# Fitting a minibinder to an HTH cro/C1-type protein

The site on this target, an HTH cro/C1-type domain-containing protein from Bacillota, mixes oily side chains with charges and exposed backbone groups. A binder must cover the oily parts without leaving polar groups buried and unpaired. Here a 91-residue helical minibinder is altered, each mutant being built on the best design so far and compared with it. All structures and effects on binding are computed, and none has been tested experimentally.

Target sequence: MKPASSYIRLNLSNFLRLQGDMTEVEMARTLNVSRTQLWRIKRKNSAVGQEFIMKFKNAFPDEPFEDYFFVESVMLNQHHACVKHIS

Starting binder: MSIANKKMIKKLRKFIKVVEKLIDEVERAGDKALAARSRRRVEAQKRTIKMVEENSEYISEEDIATILTRVLFVLMDIEKELIEKIKKLNQ

Co-folded model of the target and the binder:
């Protein structure tokens, strides 16, 4: 669980749609994270850990997990399917 | 594929059977919409496990472990929703 969760990433497009009109302050409060932590999570290439995943599930229990969290694509050689996004 | 990842796949398949029994229970109780959407989510996870098994020589063991961990999180999310529904139906 612990090492593998370091490669799970936030689907930023879906997350931004979920945030909608909420300000950064409002979203950070809803998730119970700092604004600095929220900024760090939104930048590209940031993996999310179990703590953020738990906070997300607590704040948005009705949102399907797989709509918001994915594994960065696994690049296969050119003769095989590219696993770009695991839904 | 590593022994650890093979064992994880076995555990995930056993968990899938548990979740599928919960889906059947919810369907029998009349919530066919939740049952149908839960089945679609479970079937997507089955396809992911199959993809990993069929392509394991092209995916690093670390990436396999990450993919399987995500499968576990999705299955736990589905189970939680089903258990909550069953609890409400038994009240």
């Amino acid at each position: 669980m612990k090492p593998a969760s370091s490669y799970i990433r936030l689907n930023l497009s879906n997350f931004l749609r979920l945030q909608g009109d909420m300000t950064e302050v409002e979203m950070a409060r809803t998730l119970n994270v700092s604004r600095t932590q929220l900024w760090r999570i939104k930048r590209k290439n940031s993996a999310v850990g179990q703590e953020f995943i738990m906070k997300f599930k607590n704040a948005f229990p009705d949102e399907p997990f797989e709509d918001y969290f994915f594994v960065e694509s696994v690049m296969l050689n050119q003769h095989h399917a590219c696993v770009k996004h695991i839904s | 594929m590593s022994i650890a990842n093979k064992k994880m796949i076995k555990k995930l398949r056993k968990f899938i059977k548990v979740v599928e029994k919960l889906i059947d229970e919810v369907e029998r109780a009349g919530d066919k919409a939740l049952a149908a959407r839960s089945r679609r989510r479970v079937e997507a996870q089955k396809r992911t496990i199959k993809m990993v098994e069929e392509n394991s020589e092209y995916i690093s063991e670390e990436d396999i472990a990450t993919i399987l961990t995500r499968v576990l999180f999705v299955l736990m999310d589905i189970e939680k929703e089903l258990i909550e529904k069953i609890k409400k139906l038994n009240q």

## Alanine 44 to serine, threonine 48 to isoleucine, tyrosine 58 to phenylalanine

Binder Ala44 has no steady contact, Thr48 grazes target Ile86, and Tyr58 rests against target His80. After these changes, does binding go down?

Result: Yes, predicted binding goes down. The mutant has no reliable placement on the target, and the three effects cannot be separated here.

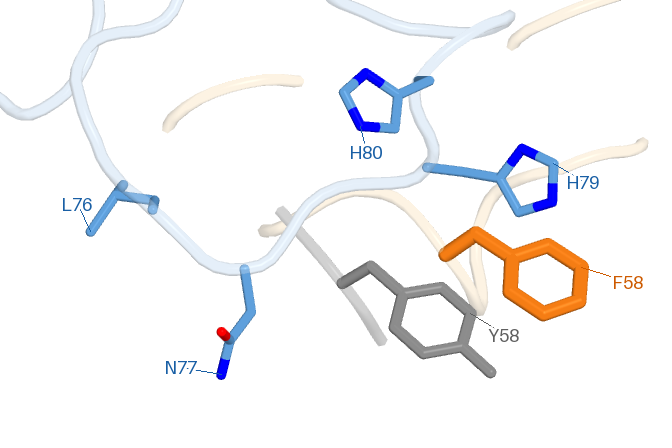
Tyrosine 58 to phenylalanine near target Leu76, Asn77, His79 and His80, with the old side chain gray, the new one orange and target residues blue. The close-ups each come from a single predicted structure, whose polar contacts are dashed; a bond that most other predictions lack is treated as absent in the text.

## Tyrosine 58 to phenylalanine

This change only removes the hydroxyl from the binder ring beside target His80. Does it help or harm binding?

Result: It is predicted to harm. The placement is again uncertain. This position may prefer a polar tip, although no hydrogen bond from the tyrosine is seen.

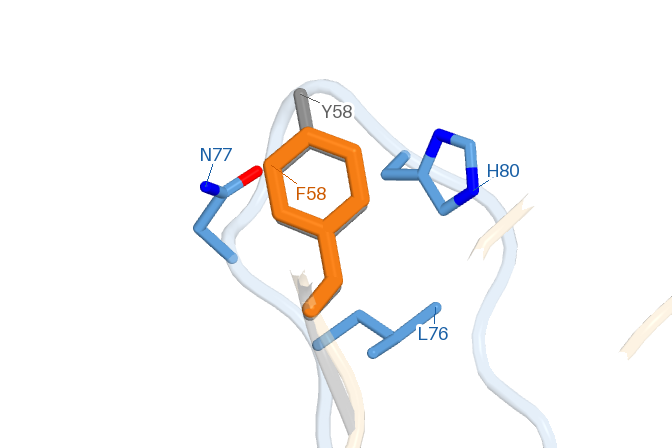
Tyrosine 58 to phenylalanine, laid onto the earlier pose, near target Leu76, Asn77 and His80.

## Threonine 48 to serine, isoleucine 59 to leucine, phenylalanine 73 to alanine

Binder Thr48 and Ile59 brush target Ile86 and Leu76 respectively, while Phe73 packs against target Ile8, Ile53 and Phe65. Does this mutant outperform the best design so far?

Result: No, it is predicted to underperform badly. No dependable pose emerges. Losing the ring from an oily patch is a plausible cause, but that change is not isolated.

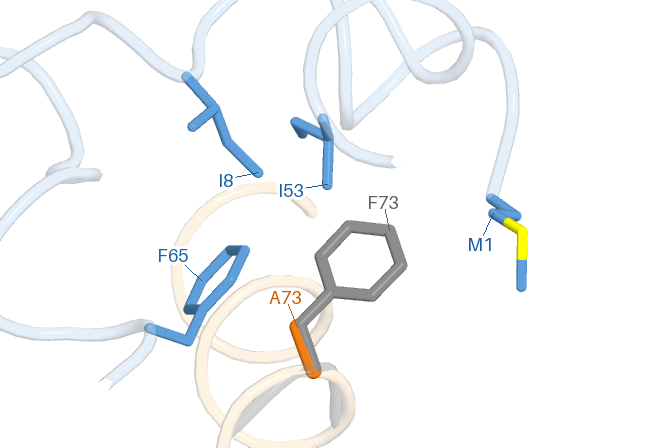
Phenylalanine 73 to alanine, laid onto the earlier pose, near target Met1, Ile8, Ile53 and Phe65.

## Valine 26 to leucine

Val26, in the binder's first helix, has no steady target contact. Is leucine an upgrade?

Result: No, it is a sideways move in predicted binding. Leucine also stays clear of the target, which probably explains this. Elsewhere, binder Asp63 gains a hydrogen bond to the backbone of target Ser6, without evident benefit.

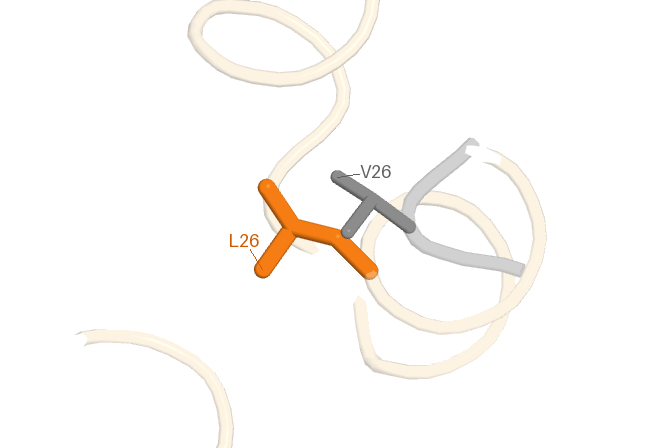
Valine 26 to leucine, with no target residue close enough to draw.

## Alanine 65 to leucine

Ala65, in the binder's third helix, makes no lasting contact with the target. With leucine there, does binding drop?

Result: Yes, modelled binding drops. The pose becomes uncertain, and the contacts do not explain why.

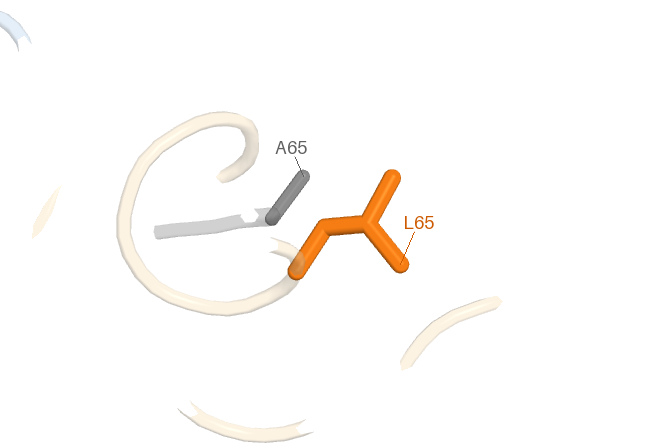
Alanine 65 to leucine, with no target residue close enough to draw.

## Arginine 70 to phenylalanine

Binder Arg70, in the third helix, hydrogen-bonds to the backbone of target Glu66, Phe69 and Ser87, and also lies against target Phe70 and Val71. Does phenylalanine help or harm?

Result: It helps greatly, by prediction, and this mutant becomes the best design so far. The pose shifts, and the ring packs against target Ile8, Phe65, Phe69, Phe70, Val71 and Ser87. Binder Met51 and Ile59 reach target Ser6, while binder Thr66 trades target Tyr7 and Val71 for Ile8. Covering this hydrophobic cluster with a ring instead of a charge probably outweighs the lost hydrogen bonds.

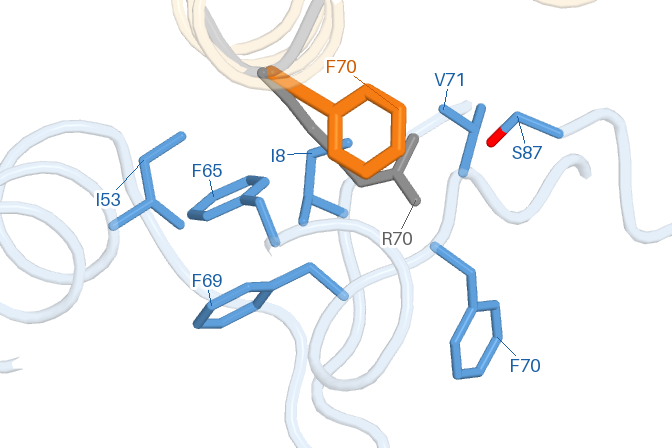
Arginine 70 to phenylalanine, with the old binder laid onto the new pose, among target Ile8, Phe65, Phe69, Phe70 and Val71.

## Tyrosine 58 to glutamate, aspartate 63 to asparagine, leucine 72 to aspartate

Binder Tyr58 now skims target Lys2 through Ser5, Asp63 grazes target Ser6, and Leu72 has no steady contact. Does this mutant outperform the best design so far?

Result: Yes, it is predicted to outperform, and all three changes are carried forward. Glu58 forms a salt bridge with target Lys2, Asn63 packs against target Tyr7, and Asp72 stays off the interface. Binder Ile67 also reaches target Tyr7, and binder Thr66 reaches target Ile53. The charge pair may contribute, but no single change can be credited.

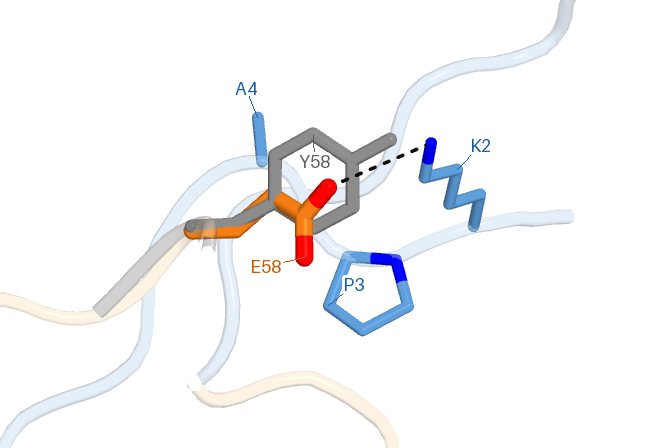
Tyrosine 58 to glutamate near target Lys2, Pro3 and Ala4.

## Isoleucine 59 to valine, threonine 66 to valine, phenylalanine 73 to tryptophan

Binder Ile59 touches target Ser6. Thr66 packs against target Ile8, Gly49, Gln50 and Ile53 and hydrogen-bonds to the Gln50 backbone. Phe73 sits against target Ile53, Met54, Lys57 and Phe65. Is this combination an upgrade?

Result: No, it is a large predicted downgrade. The pose shifts, both valines make only glancing contact, and Trp73 meets target Ile8, Gln50 and Ile53. The missing hydroxyl and the bulkier ring could each contribute.

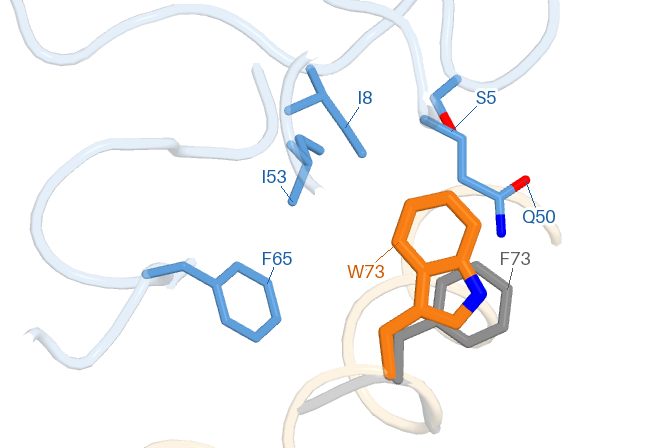
Phenylalanine 73 to tryptophan, with the old binder laid onto the new pose, near target Ile8, Gln50, Ile53 and Phe65.

## Phenylalanine 73 to leucine

Leucine replaces the binder ring lying against target Ile53, Met54, Lys57 and Phe65. Does binding go down?

Result: Yes, computed binding falls steeply. Leucine touches the same residues, but may fill the space less well than a flat ring. Nearby, binder Thr66 loses target Ile53, and binder Ile67 exchanges target Tyr7 for Val71.

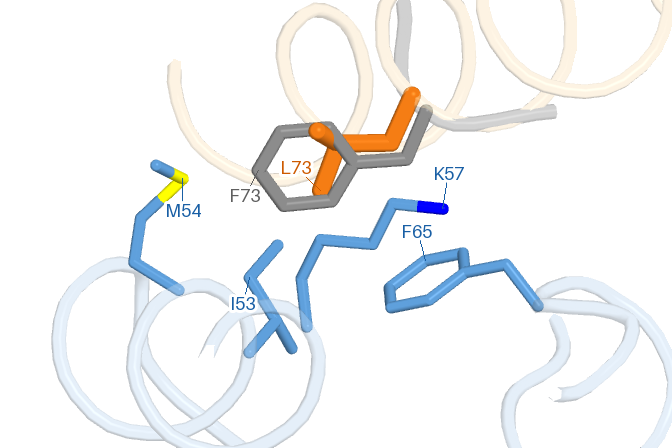
Phenylalanine 73 to leucine beside target Ile53, Met54, Lys57 and Phe65.

## Phenylalanine 73 to tryptophan

Here tryptophan alone replaces binder Phe73, beside the same four target residues. Does it help or harm?

Result: It is predicted to do severe harm. The model finds no convincing pose, suggesting that the double ring is too bulky for this spot.

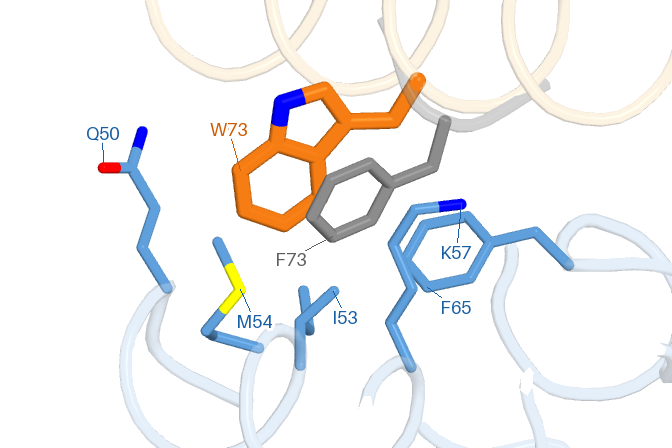
Phenylalanine 73 to tryptophan near target Gln50, Ile53, Met54, Lys57 and Phe65.

## Phenylalanine 73 to tyrosine

This change adds a hydroxyl to the same binder ring, next to target Met54 and Lys57. Does the mutant outperform the best design so far?

Result: No, the two are predicted to perform alike, and phenylalanine stays. Tyrosine keeps the same contacts, so a six-membered aromatic ring seems to be what fits.

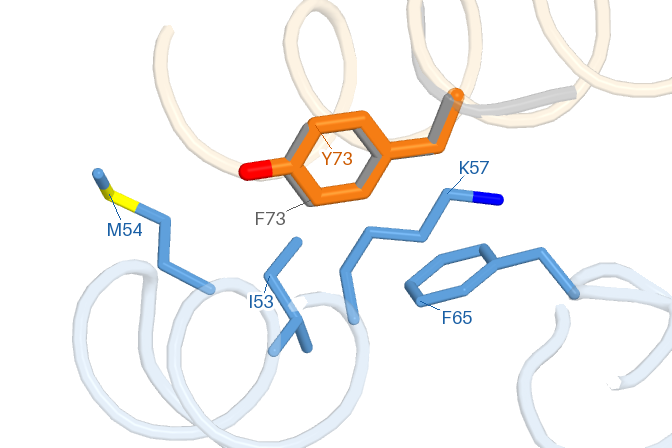
Phenylalanine 73 to tyrosine beside target Ile53, Met54, Lys57 and Phe65.

## Isoleucine 67 to phenylalanine

Binder Ile67 lies along target Ser6, Tyr7 and Ile8. Is phenylalanine an upgrade?

Result: No, it is a predicted downgrade. The ring keeps those partners and adds target Val71, but binder Ile59, Asn63 and Thr66 lose target Ser6, Tyr7 and Ile53 respectively. Its bulk may push these neighbours away.

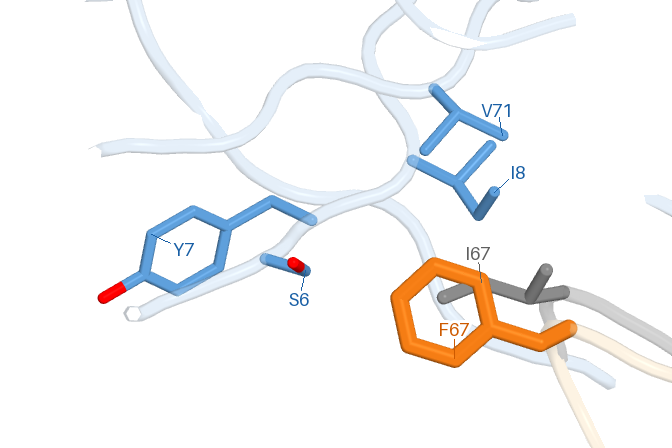
Isoleucine 67 to phenylalanine near target Ser6, Tyr7, Ile8 and Val71.

## Threonine 48 to isoleucine, phenylalanine 70 to histidine, glutamate 81 to threonine

Binder Thr48 grazes target Val71, binder Phe70 covers the cluster around target Phe65 and Phe69, and binder Glu81 has no steady contact. Do these changes lower binding?

Result: Yes, expected binding drops sharply. Ile48 packs against target Val71 and Ile86, and Thr81 stays clear. His70 hydrogen-bonds to the backbone of target Phe69 but loses target Glu66, Phe70 and Val71. A smaller, polar ring may cover the cluster poorly, though its effect is not isolated.

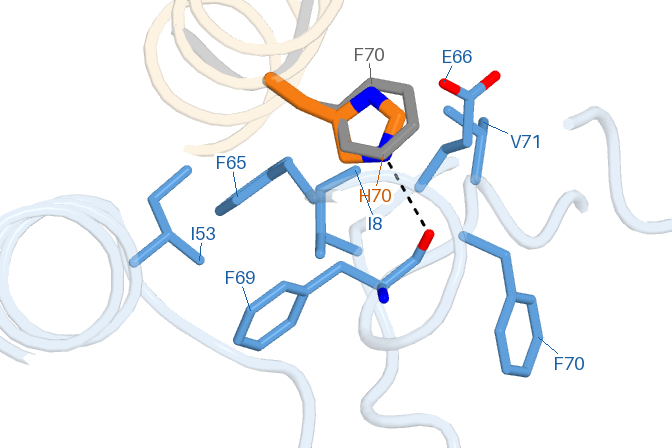
Phenylalanine 70 to histidine among target Ile8, Phe65, Phe69, Phe70 and Val71.

## Methionine 51 to threonine, threonine 69 to phenylalanine, aspartate 77 to isoleucine

Binder Met51 touches target Ser6. Thr69 hydrogen-bonds to target Gln50 and packs against Ile53. Asp77 pairs with target Lys57 and hydrogen-bonds to the Phe65 backbone, close to the like charge of target Glu66. Do these changes help or harm?

Result: They harm predicted binding greatly. No trustworthy pose remains. Replacing two polar partners with oily side chains may be responsible, but the blame cannot be divided.

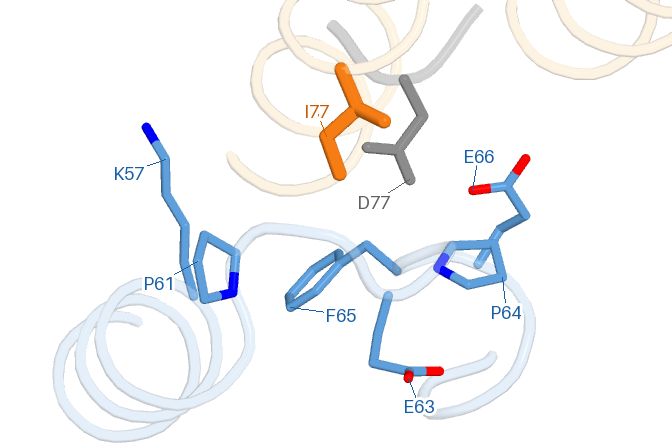
Aspartate 77 to isoleucine near target Lys57, Pro64, Phe65 and Glu66.

## Lysine 80 to arginine

Binder Lys80 forms a salt bridge with target Asp62. Does arginine outperform it?

Result: No, they perform alike in the prediction, and lysine stays. Arginine gives up the salt bridge, hydrogen-bonds to the backbone of target Pro61 and approaches the like charge of target Lys57. These effects may roughly cancel.

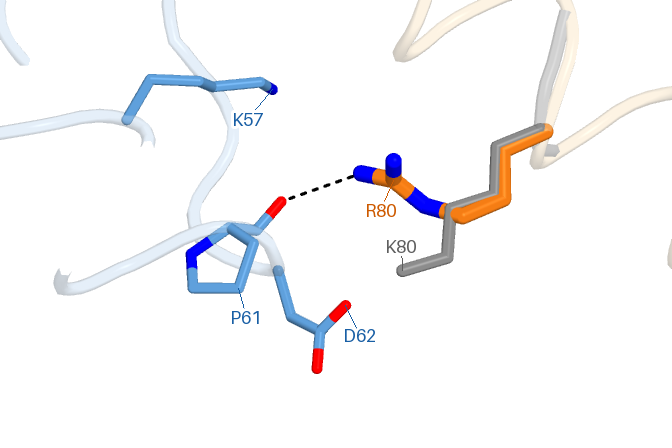
Lysine 80 to arginine near target Lys57, Pro61 and Asp62.

## Asparagine 63 to glycine, phenylalanine 70 to leucine, phenylalanine 73 to leucine

Binder Asn63 touches target Tyr7, while the two binder rings cover the patch around target Phe65. Is this mutant an upgrade?

Result: No, it is a major downgrade in modelled binding. Gly63 has no steady contact, Leu70 keeps only target Ile8, Phe65 and Phe69, and Leu73 only Phe65. Binder Thr66 also loses its backbone hydrogen bond. Leucine at 73 is very costly even alone, so the other changes' share is unclear.

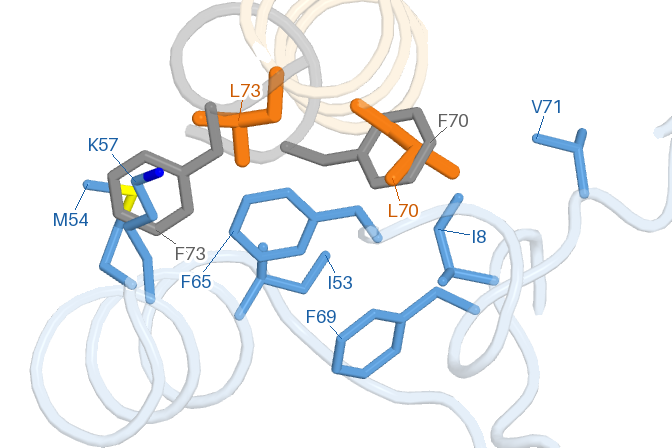
Phenylalanines 70 and 73 to leucine near target Ile8, Ile53, Met54, Phe65, Phe69 and Val71.

## What this target wants from a binder

The best design overall carries arginine 70 to phenylalanine, tyrosine 58 to glutamate, aspartate 63 to asparagine and leucine 72 to aspartate. It is predicted to bind far better than the start, with a confidently modelled interface.

Final binder: MSIANKKMIKKLRKFIKVVEKLIDEVERAGDKALAARSRRRVEAQKRTIKMVEENSEEISEENIATILTFVDFVLMDIEKELIEKIKKLNQ

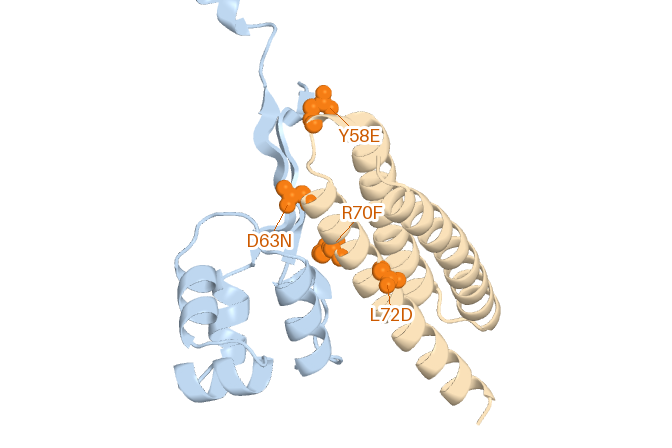
The final complex, with the target pale blue, the binder pale orange and the side chains that differ from the start as orange spheres.

The predictions favor two aromatic rings on the binder's third helix: phenylalanine at 70, over target Ile8, Phe65, Phe69, Phe70 and Val71, and phenylalanine or tyrosine at 73, against target Ile53, Met54, Lys57 and Phe65. At binder position 67, isoleucine suits the strand from target Ser6 to Ile8 better than phenylalanine does.

Around this core, the favored design has polar partners. Binder Thr66 and Thr69 hydrogen-bond to target Gln50, and binder Arg41, Glu58, Asp77 and Lys80 pair with target Glu66, Lys2, Lys57 and Asp62 respectively. Their individual worth is mostly untested, and arginine serves about as well at 80.

The predictions argue against arginine at binder position 70, leucine or tryptophan at 73 and, in the starting design, leucine at 65 or phenylalanine at 58. Hydrophobicity alone appears insufficient, since a side chain must also fit without displacing its neighbours.